# Nanobody design review: the CBM6 domain of xylanase A

The target is the CBM6 domain of endo-1,4-beta-xylanase A from Thermoclostridium stercorarium.

Target sequence: SIIEAEEYNSTNSSTLQVIGTPNNGRGIGYIENGNTVTYSNIDFGSGATGFSATVATEVNTSIQIRSDSPTGTLLGTLYVSSTGSWNTYQTVSTNISKITGVHDIVLVFSGPVNVDNFIFS

Starting nanobody binder, numbered sequentially along the chain: QLQLVESGGGLVQAGGSLRLSCTASGRTYVMGWFRQGPGKEREFVALIFVRSGSTYYADSVKGRFTISRDNAKNTLYLQMNSLKSEDTAVYYCAADQPKGGYSSGYDYWGKGTRVTVSS

Backbone model:
């Protein structure tokens, strides 16, 4: 199911803020290179092999998906090309290494990107 | 309400340099430069996070333009080197204050300063 980006459990960022997104949504923004955002107790059940995020950015950037800690197993990397504006959201997807059961998930950012939500599939 | 005042635009020969300034009347969180060339849509040039100093650039200006900020003067700069005719545009300073919003994260804009690069 969809995970709302603003419902994170922890972050190392001193700049990250909850932002408004189109259609009265919310997400996260003001993200810098090296920022990490943790989502705890995600139940993958019998397994997930995909990751999609709904994002907006004016720079080319990437998001690493790691299990259990900021230095945990790298499941995959979502490469995000500029969407043309900080308010033009597109859904971008990548394959990830299969993950089952209950884990914390850490997103590790390489630059500024607004994130509305994401989903494991 | 936050006001942004740009200066430093003008006429310069290709290969030359210009430095743009933008003075903010209040506290800012992220500041950036955008530009609009003749017959084109406004495009992103560069941004800086005020607290960390981290900078990011559009691909078209990387290595030629440098964004910086003087925190004491609350002033944003854009150093433009190796200018090309395609850099001809009105340059806009933009900023957000320290809170979230619905749109681009740039709630405040200056009136612009014109840069013309002649061949």
């Amino acid at each position: 199911s969809i995970i709302e980006a603003e419902e994170y459990n922890s972050t190392n960022s001193s700049t990250l803020q909850v932002i408004g997104t189109p259609n009265n949504g919310r997400g996260i923004g003001y993200i810098e290179n090296g920022n990490t955002v943790t989502y705890s107790n995600i139940d993958f059940g019998s397994g997930a092999t995909g990751f999609s995020a709904t994002v907006a950015t004016e720079v080319n950037t990437s998001i690493q998906i790691r299990s259990d800690s900021p230095t945990g197993t790298l499941l995959g990397t979502l490469y995000v090309s500029s969407t043309g504006s900080w308010n033009t959201y597109q859904t971008v997807s990548t394959n990830i290494s299969k993950i089952t059961g209950v884990h914390d998930i850490v997103l590790v950012f390489s630059g500024p990107v607004n994130v509305d939500n994401f989903i494991f599939s | 309400q936050l006001q942004l005042v740009e200066s430093g635009g003008g006429l310069v020969q290709a290969g030359g340099s210009l430095r743009l300034s933008c003075t903010a009347s209040g506290r800012t969180y992220v500041m950036g430069w955008f530009r609009q060339g003749p017959g084109k849509e406004r495009e992103f040039v560069a941004l800086i996070f005020v607290r960390s100093g981290s900078t990011y650039y559009a691909d078209s200006v990387k290595g030629r333009f440098t964004i910086s900020r003087d925190n004491a003067k609350n002033t944003l700069y854009l150093q433009m080197n190796s200018l090309k005719s395609e850099d001809t545009a009105v340059y806009y300073c933009a900023a957000d204050q320290p809170k979230g919003g619905y749109s681009s994260g740039y709630d405040y804009w200056g009136k612009g300063t014109r840069v013309t690069v002649s061949s």

Every structure and binding outcome described here is computed, not measured.

## Candidate 1

With binder substitutions Phe49Tyr and Tyr56Met, predicted affinity sinks below that of the parent sequence, here the starting design. Neither binder can be placed reliably on the target, so contacts cannot explain the decline.

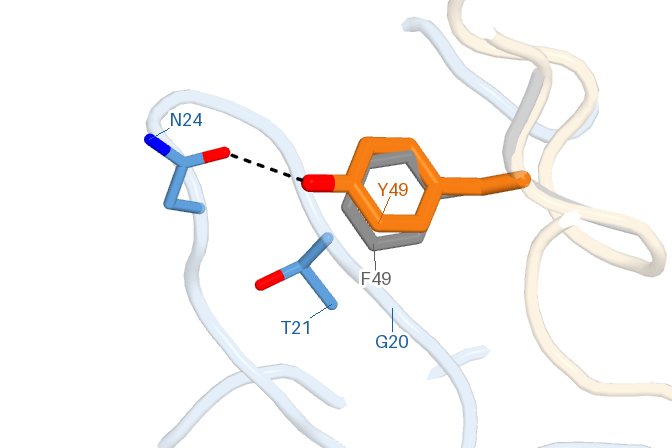
Phe49Tyr near target Gly20, Thr21 and Asn24, with the old binder overlaid on the new pose, the old side chain gray, the new orange and target residues blue. Only one of the repeated predictions is pictured each time, with dashes for its possible hydrogen bonds; the discussion ignores those that don't recur across predictions.

## Candidate 2

The sequence containing Tyr102Gln and Gly105Ile is predicted to bind about as tightly as the parent sequence. Its placement remains uncertain, and neither substitution is kept.

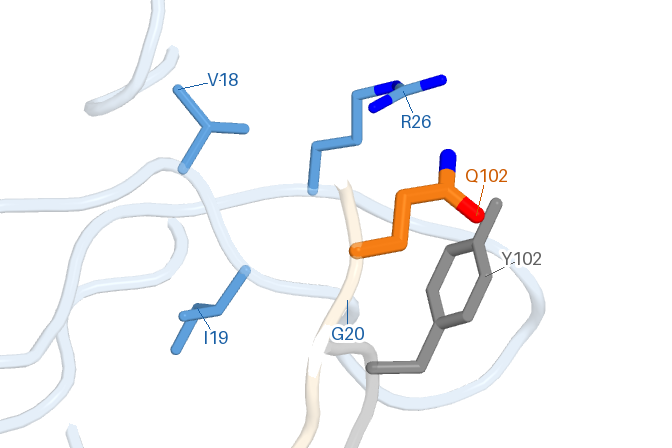
Tyr102Gln near target Val18, Ile19, Gly20 and Arg26, old binder overlaid.

## Candidate 3

The Phe49Arg and Ser52Asn changes seem to hurt predicted binding and are dropped. Exchanging an aromatic ring for a charge may be costly, but no dependable pose supports that inference.

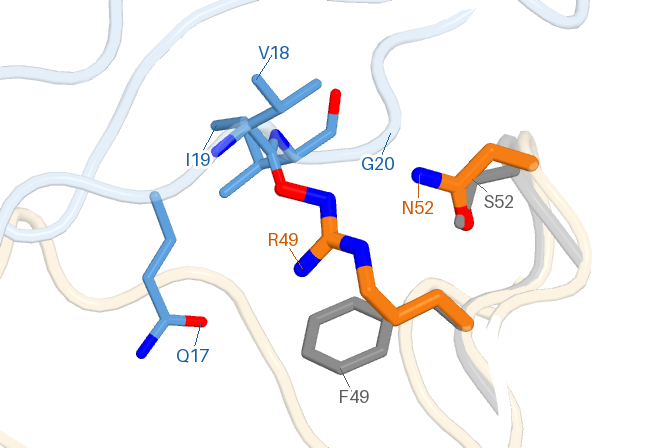
Phe49Arg and Ser52Asn near target Gln17 through Gly20, old binder overlaid.

## Candidate 4

The Ser104Ile variant's predicted affinity rises, making it the parent sequence. A reliable pose now appears, although binder Ile104 only grazes target Asn87. That contact explains little; the branched hydrophobic side chain may instead steady the binder loop.

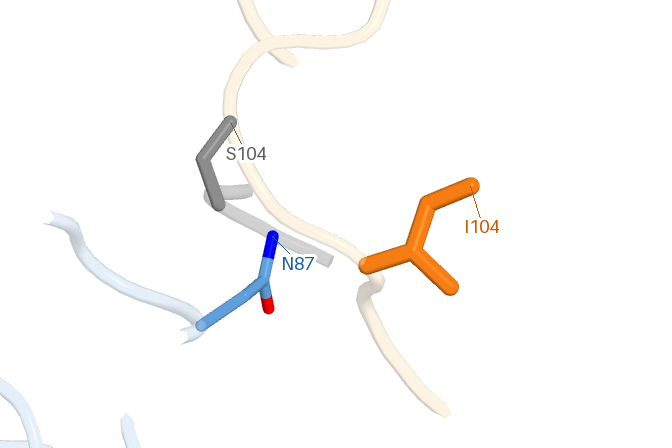
Ser104Ile near target Asn87, old binder overlaid.

## Candidate 5

The sequence containing Ser54Asp is predicted to bind more loosely and is set aside. Binder Ser54 hydrogen-bonds to target Glu32, whereas with aspartate the pose becomes uncertain. Replacing a hydroxyl donor with a carboxylate probably turns attraction into repulsion.

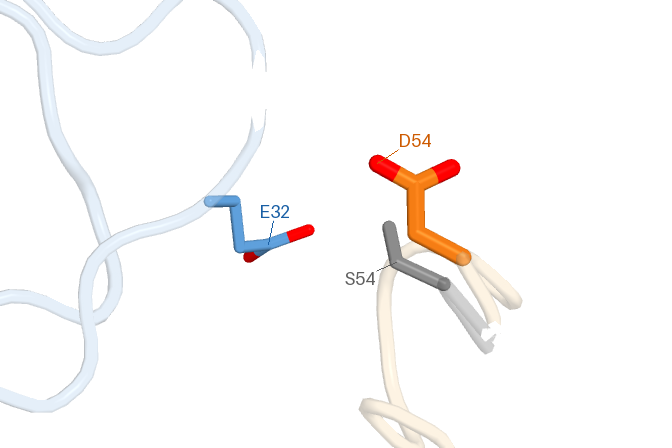
Ser54Asp beside target Glu32.

## Candidate 6

The Tyr29Arg and Leu47Met changes seem to help predicted binding, and both carry forward. Binder Arg29 rests against target Tyr30 as tyrosine does, but hydrogen-bonds to target Gln17 instead of the Thr15 backbone. The longer Met47 adds target Pro112 to its Trp86 contact. Binder Phe49 also reaches target Thr15, while binder Arg51 loses its bond to target Ser14. Either substitution could be responsible.

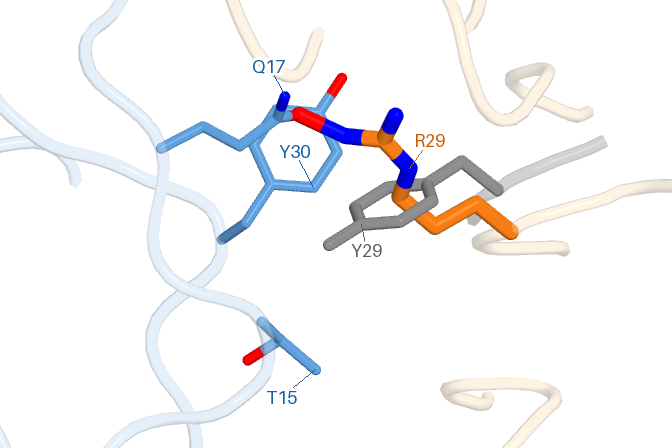
Tyr29Arg with target Thr15, Gln17 and Tyr30.

## Candidate 7

With Val30Trp and Ile104Asp, predicted affinity sinks far below that of the parent sequence, which stays. There, binder Val30 lies against target Tyr30, and binder Ile104 brushes target Tyr30 and Trp86. The candidate has no dependable pose. Tryptophan may crowd this aromatic patch, or aspartate may resist burial beside it.

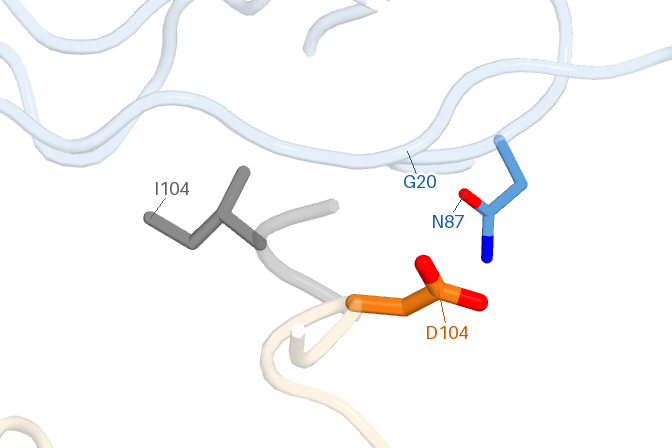
Ile104Asp near target Gly20 and Asn87, old binder overlaid.

## Candidate 8

The sequence containing Met47Leu and Tyr102Phe is predicted to bind with roughly unchanged tightness and is not adopted. Binder Leu47 keeps target Trp86 but gives up Pro112. Where binder Tyr102 skims target Gly20, Phe102 forms a main-chain hydrogen bond with target Thr21. This and gains elsewhere may offset the lost packing.

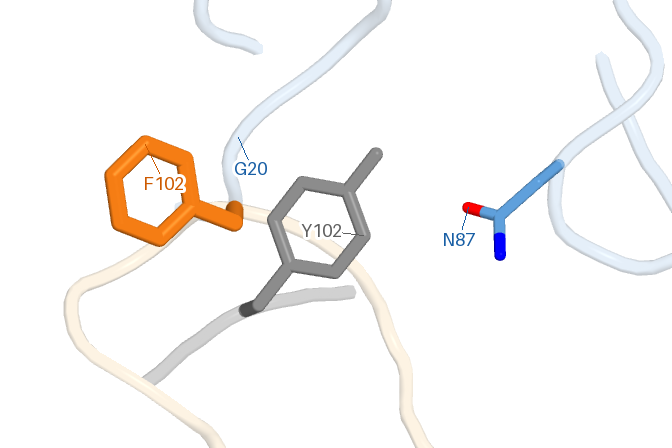
Tyr102Phe with target Gly20 and Asn87.

## Candidate 9

The Phe49Trp and Ile104Val changes seem to hurt predicted binding severely and are discarded. In the parent sequence, Phe49 sits among target Thr15, Tyr30, Glu32 and Pro112, while Ile104 lightly meets target Tyr30 and Trp86. The candidate cannot be placed reliably. The indole may be too large, though shortening residue 104 could also contribute.

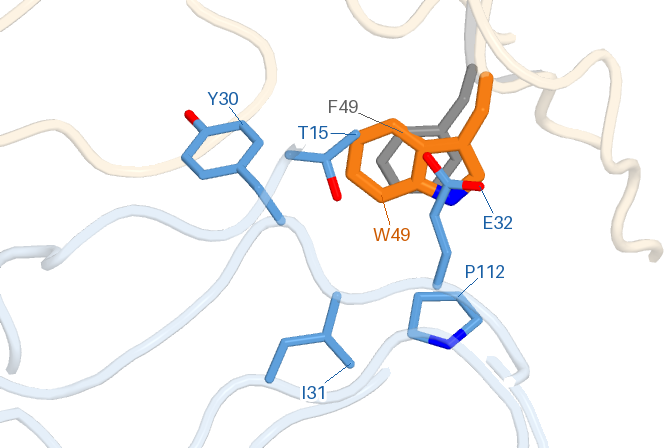
Phe49Trp among target Thr15, Tyr30, Glu32 and Pro112.

## Candidate 10

With Arg29Thr and Ser103Ile, predicted affinity stays about level, and the parent sequence stands. The short binder Thr29 retains target Tyr30 but loses the Gln17 hydrogen bond. Binder Ile103 packs against target Gly20 and Asn87, where serine only brushes target Ile19, Gly20 and Tyr30. Added packing plausibly compensates for the missing bond.

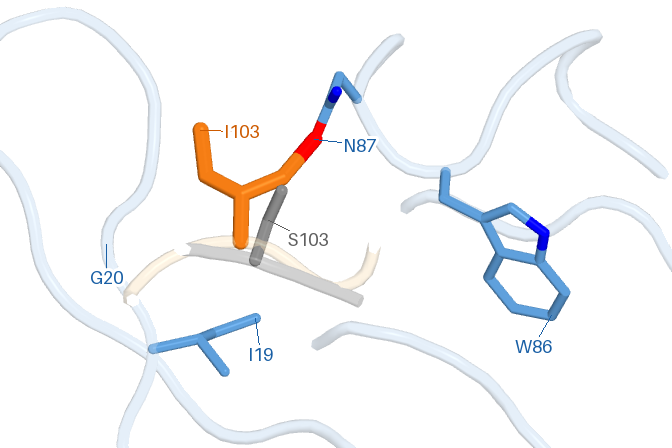
Ser103Ile with target Ile19, Gly20, Trp86 and Asn87.

## Candidate 11

The sequence containing Met47Val and Ser54Asn is predicted to bind far more loosely and is rejected. Its pose is uncertain. Valine may be too short to replace binder Met47 against target Trp86 and Pro112, and asparagine may fail to reproduce binder Ser54's hydrogen bond to target Glu32.

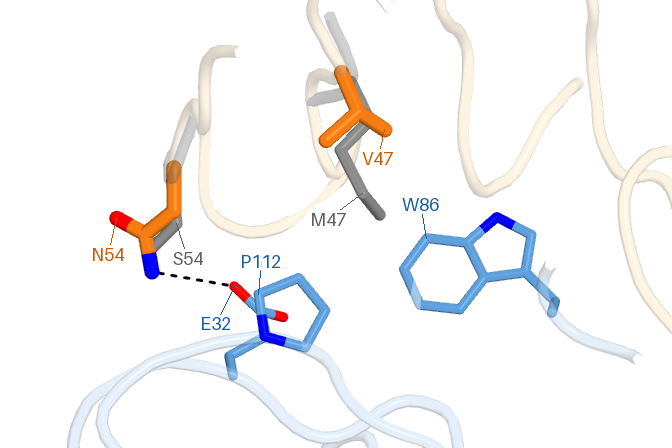
Met47Val and Ser54Asn with target Glu32, Trp86 and Pro112.

## Candidate 12

The Pro98Gly and Tyr102Phe changes seem to help predicted binding, and both are kept. Binder Pro98 has no consistent contact, whereas Gly98 grazes target Gln17 and Tyr30. Binder Phe102 turns a light touch on target Gly20 into packing against Gly20, Thr21 and Asn87, and binder Ser103's backbone now hydrogen-bonds to target Tyr30. Since candidate 8 also carries Phe102 without a net gain, removing the rigid proline may let the loop settle, but neither substitution is tested alone.

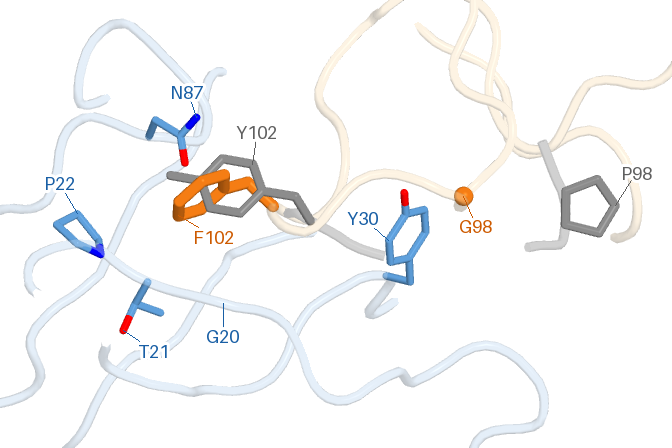
Tyr102Phe and Pro98Gly with target Gly20, Thr21, Tyr30 and Asn87.

## Candidate 13

With Thr55Ala and Ser103Gly, predicted affinity rises far above that of the parent sequence, and both carry forward. Binder residue 55 makes no consistent contact in either form. Binder Gly103 keeps the backbone hydrogen bond to target Tyr30, but sheds serine's packing against target Ile19 and Tyr30 and its bond to Asn114. Binder Arg29 gains packing against target Gln17. These contacts do not explain so large an improvement; glycine may permit a more relaxed backbone.

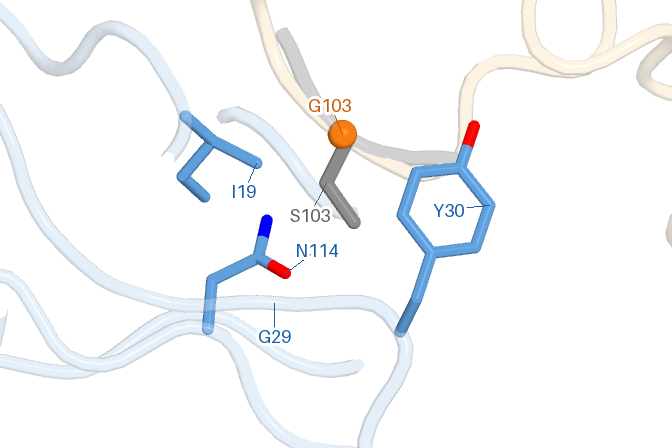
Ser103Gly with target Ile19, Gly29, Tyr30 and Asn114.

## Candidate 14

The sequence containing Arg29Tyr and Ser52Thr is predicted to bind about as tightly as the parent sequence, which remains. Binder Tyr29 holds target Thr15 and Tyr30 but loses Gln17. Binder Thr52 preserves the hydrogen bond to target Glu32 and adds packing there, suggesting that either small hydroxyl residue can serve.

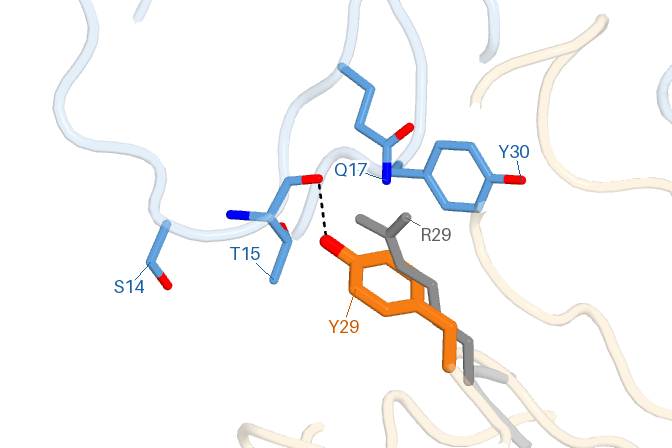
Arg29Tyr with target Ser14, Thr15, Gln17 and Tyr30.

## Candidate 15

The Arg29Tyr and Ile104Tyr changes seem to do little to predicted binding and are not kept. Binder Tyr29 this time retains both of arginine's hydrogen bonds. Binder Tyr104 keeps isoleucine's packing against target Tyr30 and Trp86, reaches Asn114, and hydrogen-bonds to target Tyr30 and Ile31. Packing lost elsewhere, at target Glu58, Val59 and Pro112, may cancel these gains.

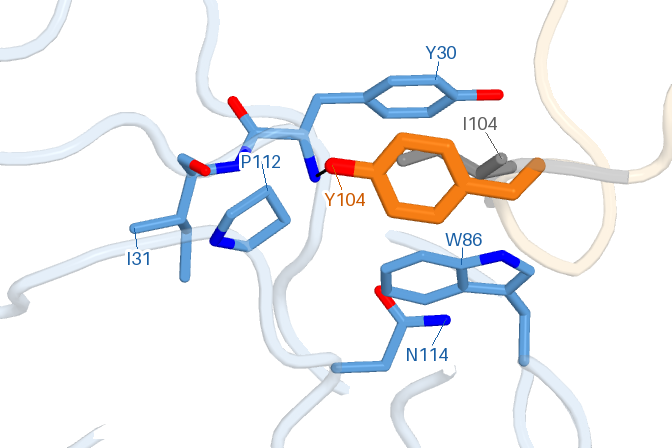
Ile104Tyr with target Tyr30, Ile31, Trp86 and Asn114.

## Candidate 16

With Met47Leu and Gly101Phe, predicted affinity rises, and both enter the parent sequence. Binder Leu47 keeps target Trp86 while releasing Val59 and Pro112. Binder Phe101 preserves the main-chain hydrogen bond with target Gly20 and adds packing there; a glycine leaves backbone exposed for a ring to cover. Binder Tyr106 also gains packing and a hydrogen bond with target Glu58. Phe101 seems the likelier contributor, though it is not isolated.

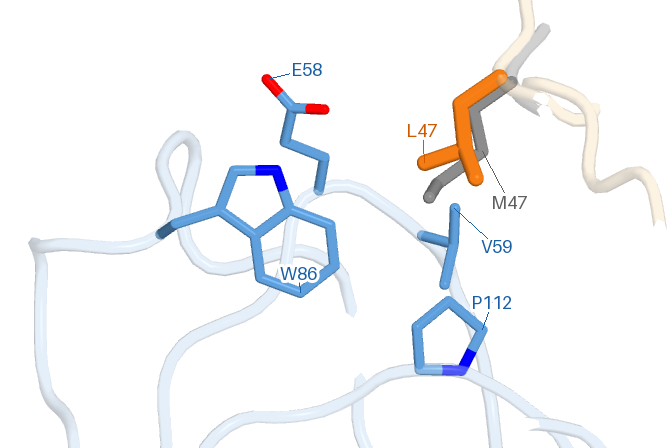
Met47Leu with target Glu58, Val59, Trp86 and Pro112.

## Candidate 17

The sequence containing Leu47Ile is predicted to bind more loosely, so leucine stays. Both isomers contact target Trp86, but binder Tyr106 shifts its packing from target Glu58 to Trp86 and gains a hydrogen bond there. Branching next to the backbone may fit position 47 poorly, consistent with valine in candidate 11.

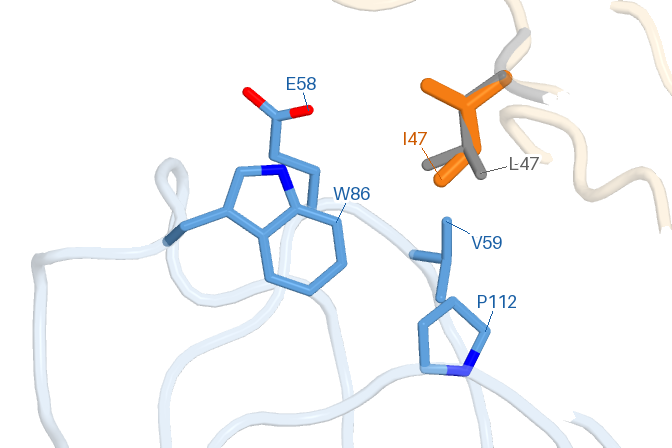
Leu47Ile with target Glu58, Val59, Trp86 and Pro112.

## Final design and what the predictions favor

Candidate 16 is the best overall, with a confidently modelled interface and far stronger predicted binding than the start. It carries Tyr29Arg, Thr55Ala, Pro98Gly, Gly101Phe, Tyr102Phe, Ser103Gly and Ser104Ile.

Final sequence: QLQLVESGGGLVQAGGSLRLSCTASGRTRVMGWFRQGPGKEREFVALIFVRSGSAYYADSVKGRFTISRDNAKNTLYLQMNSLKSEDTAVYYCAADQGKGFFGIGYDYWGKGTRVTVSS

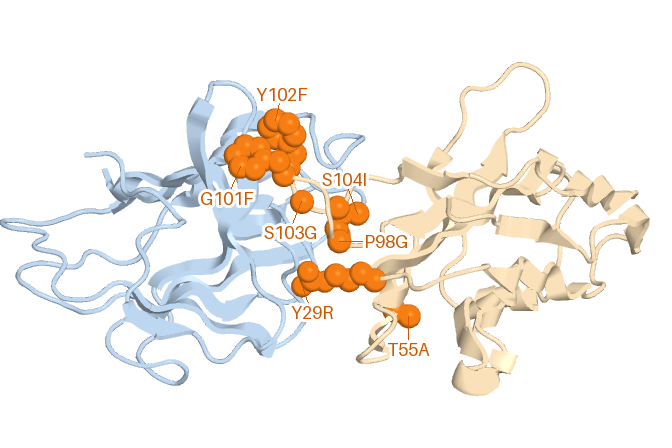
The final complex, with the target pale blue, the binder pale orange and side chains that differ from the start as orange spheres.

The predictions favor a binder that surrounds target Tyr30, here with binder Arg29, Val30, Phe49, Asp96, Gly103 and Ile104. Position 29 accepts arginine or tyrosine. Target Trp86 suits leucine or methionine at binder position 47 and isoleucine or tyrosine at 104.

They also favor small hydroxyl donors at binder positions 52 and 54 for target Glu32, and phenylalanines at 101 and 102, flanked by glycines at 98 and 103, over target Gly20 and Thr21. Binder Tyr56, Asp59 and Tyr106 add hydrogen bonds to target Asn33, Asn60 and Glu58, respectively.

The clearest choices to avoid in the binder are aspartate at 54 and isoleucine at 47. Replacing Phe49, or introducing Trp30, Val47, Asn54, Met56, Asp104 or Val104, also looks unfavorable, although that evidence comes only from paired substitutions.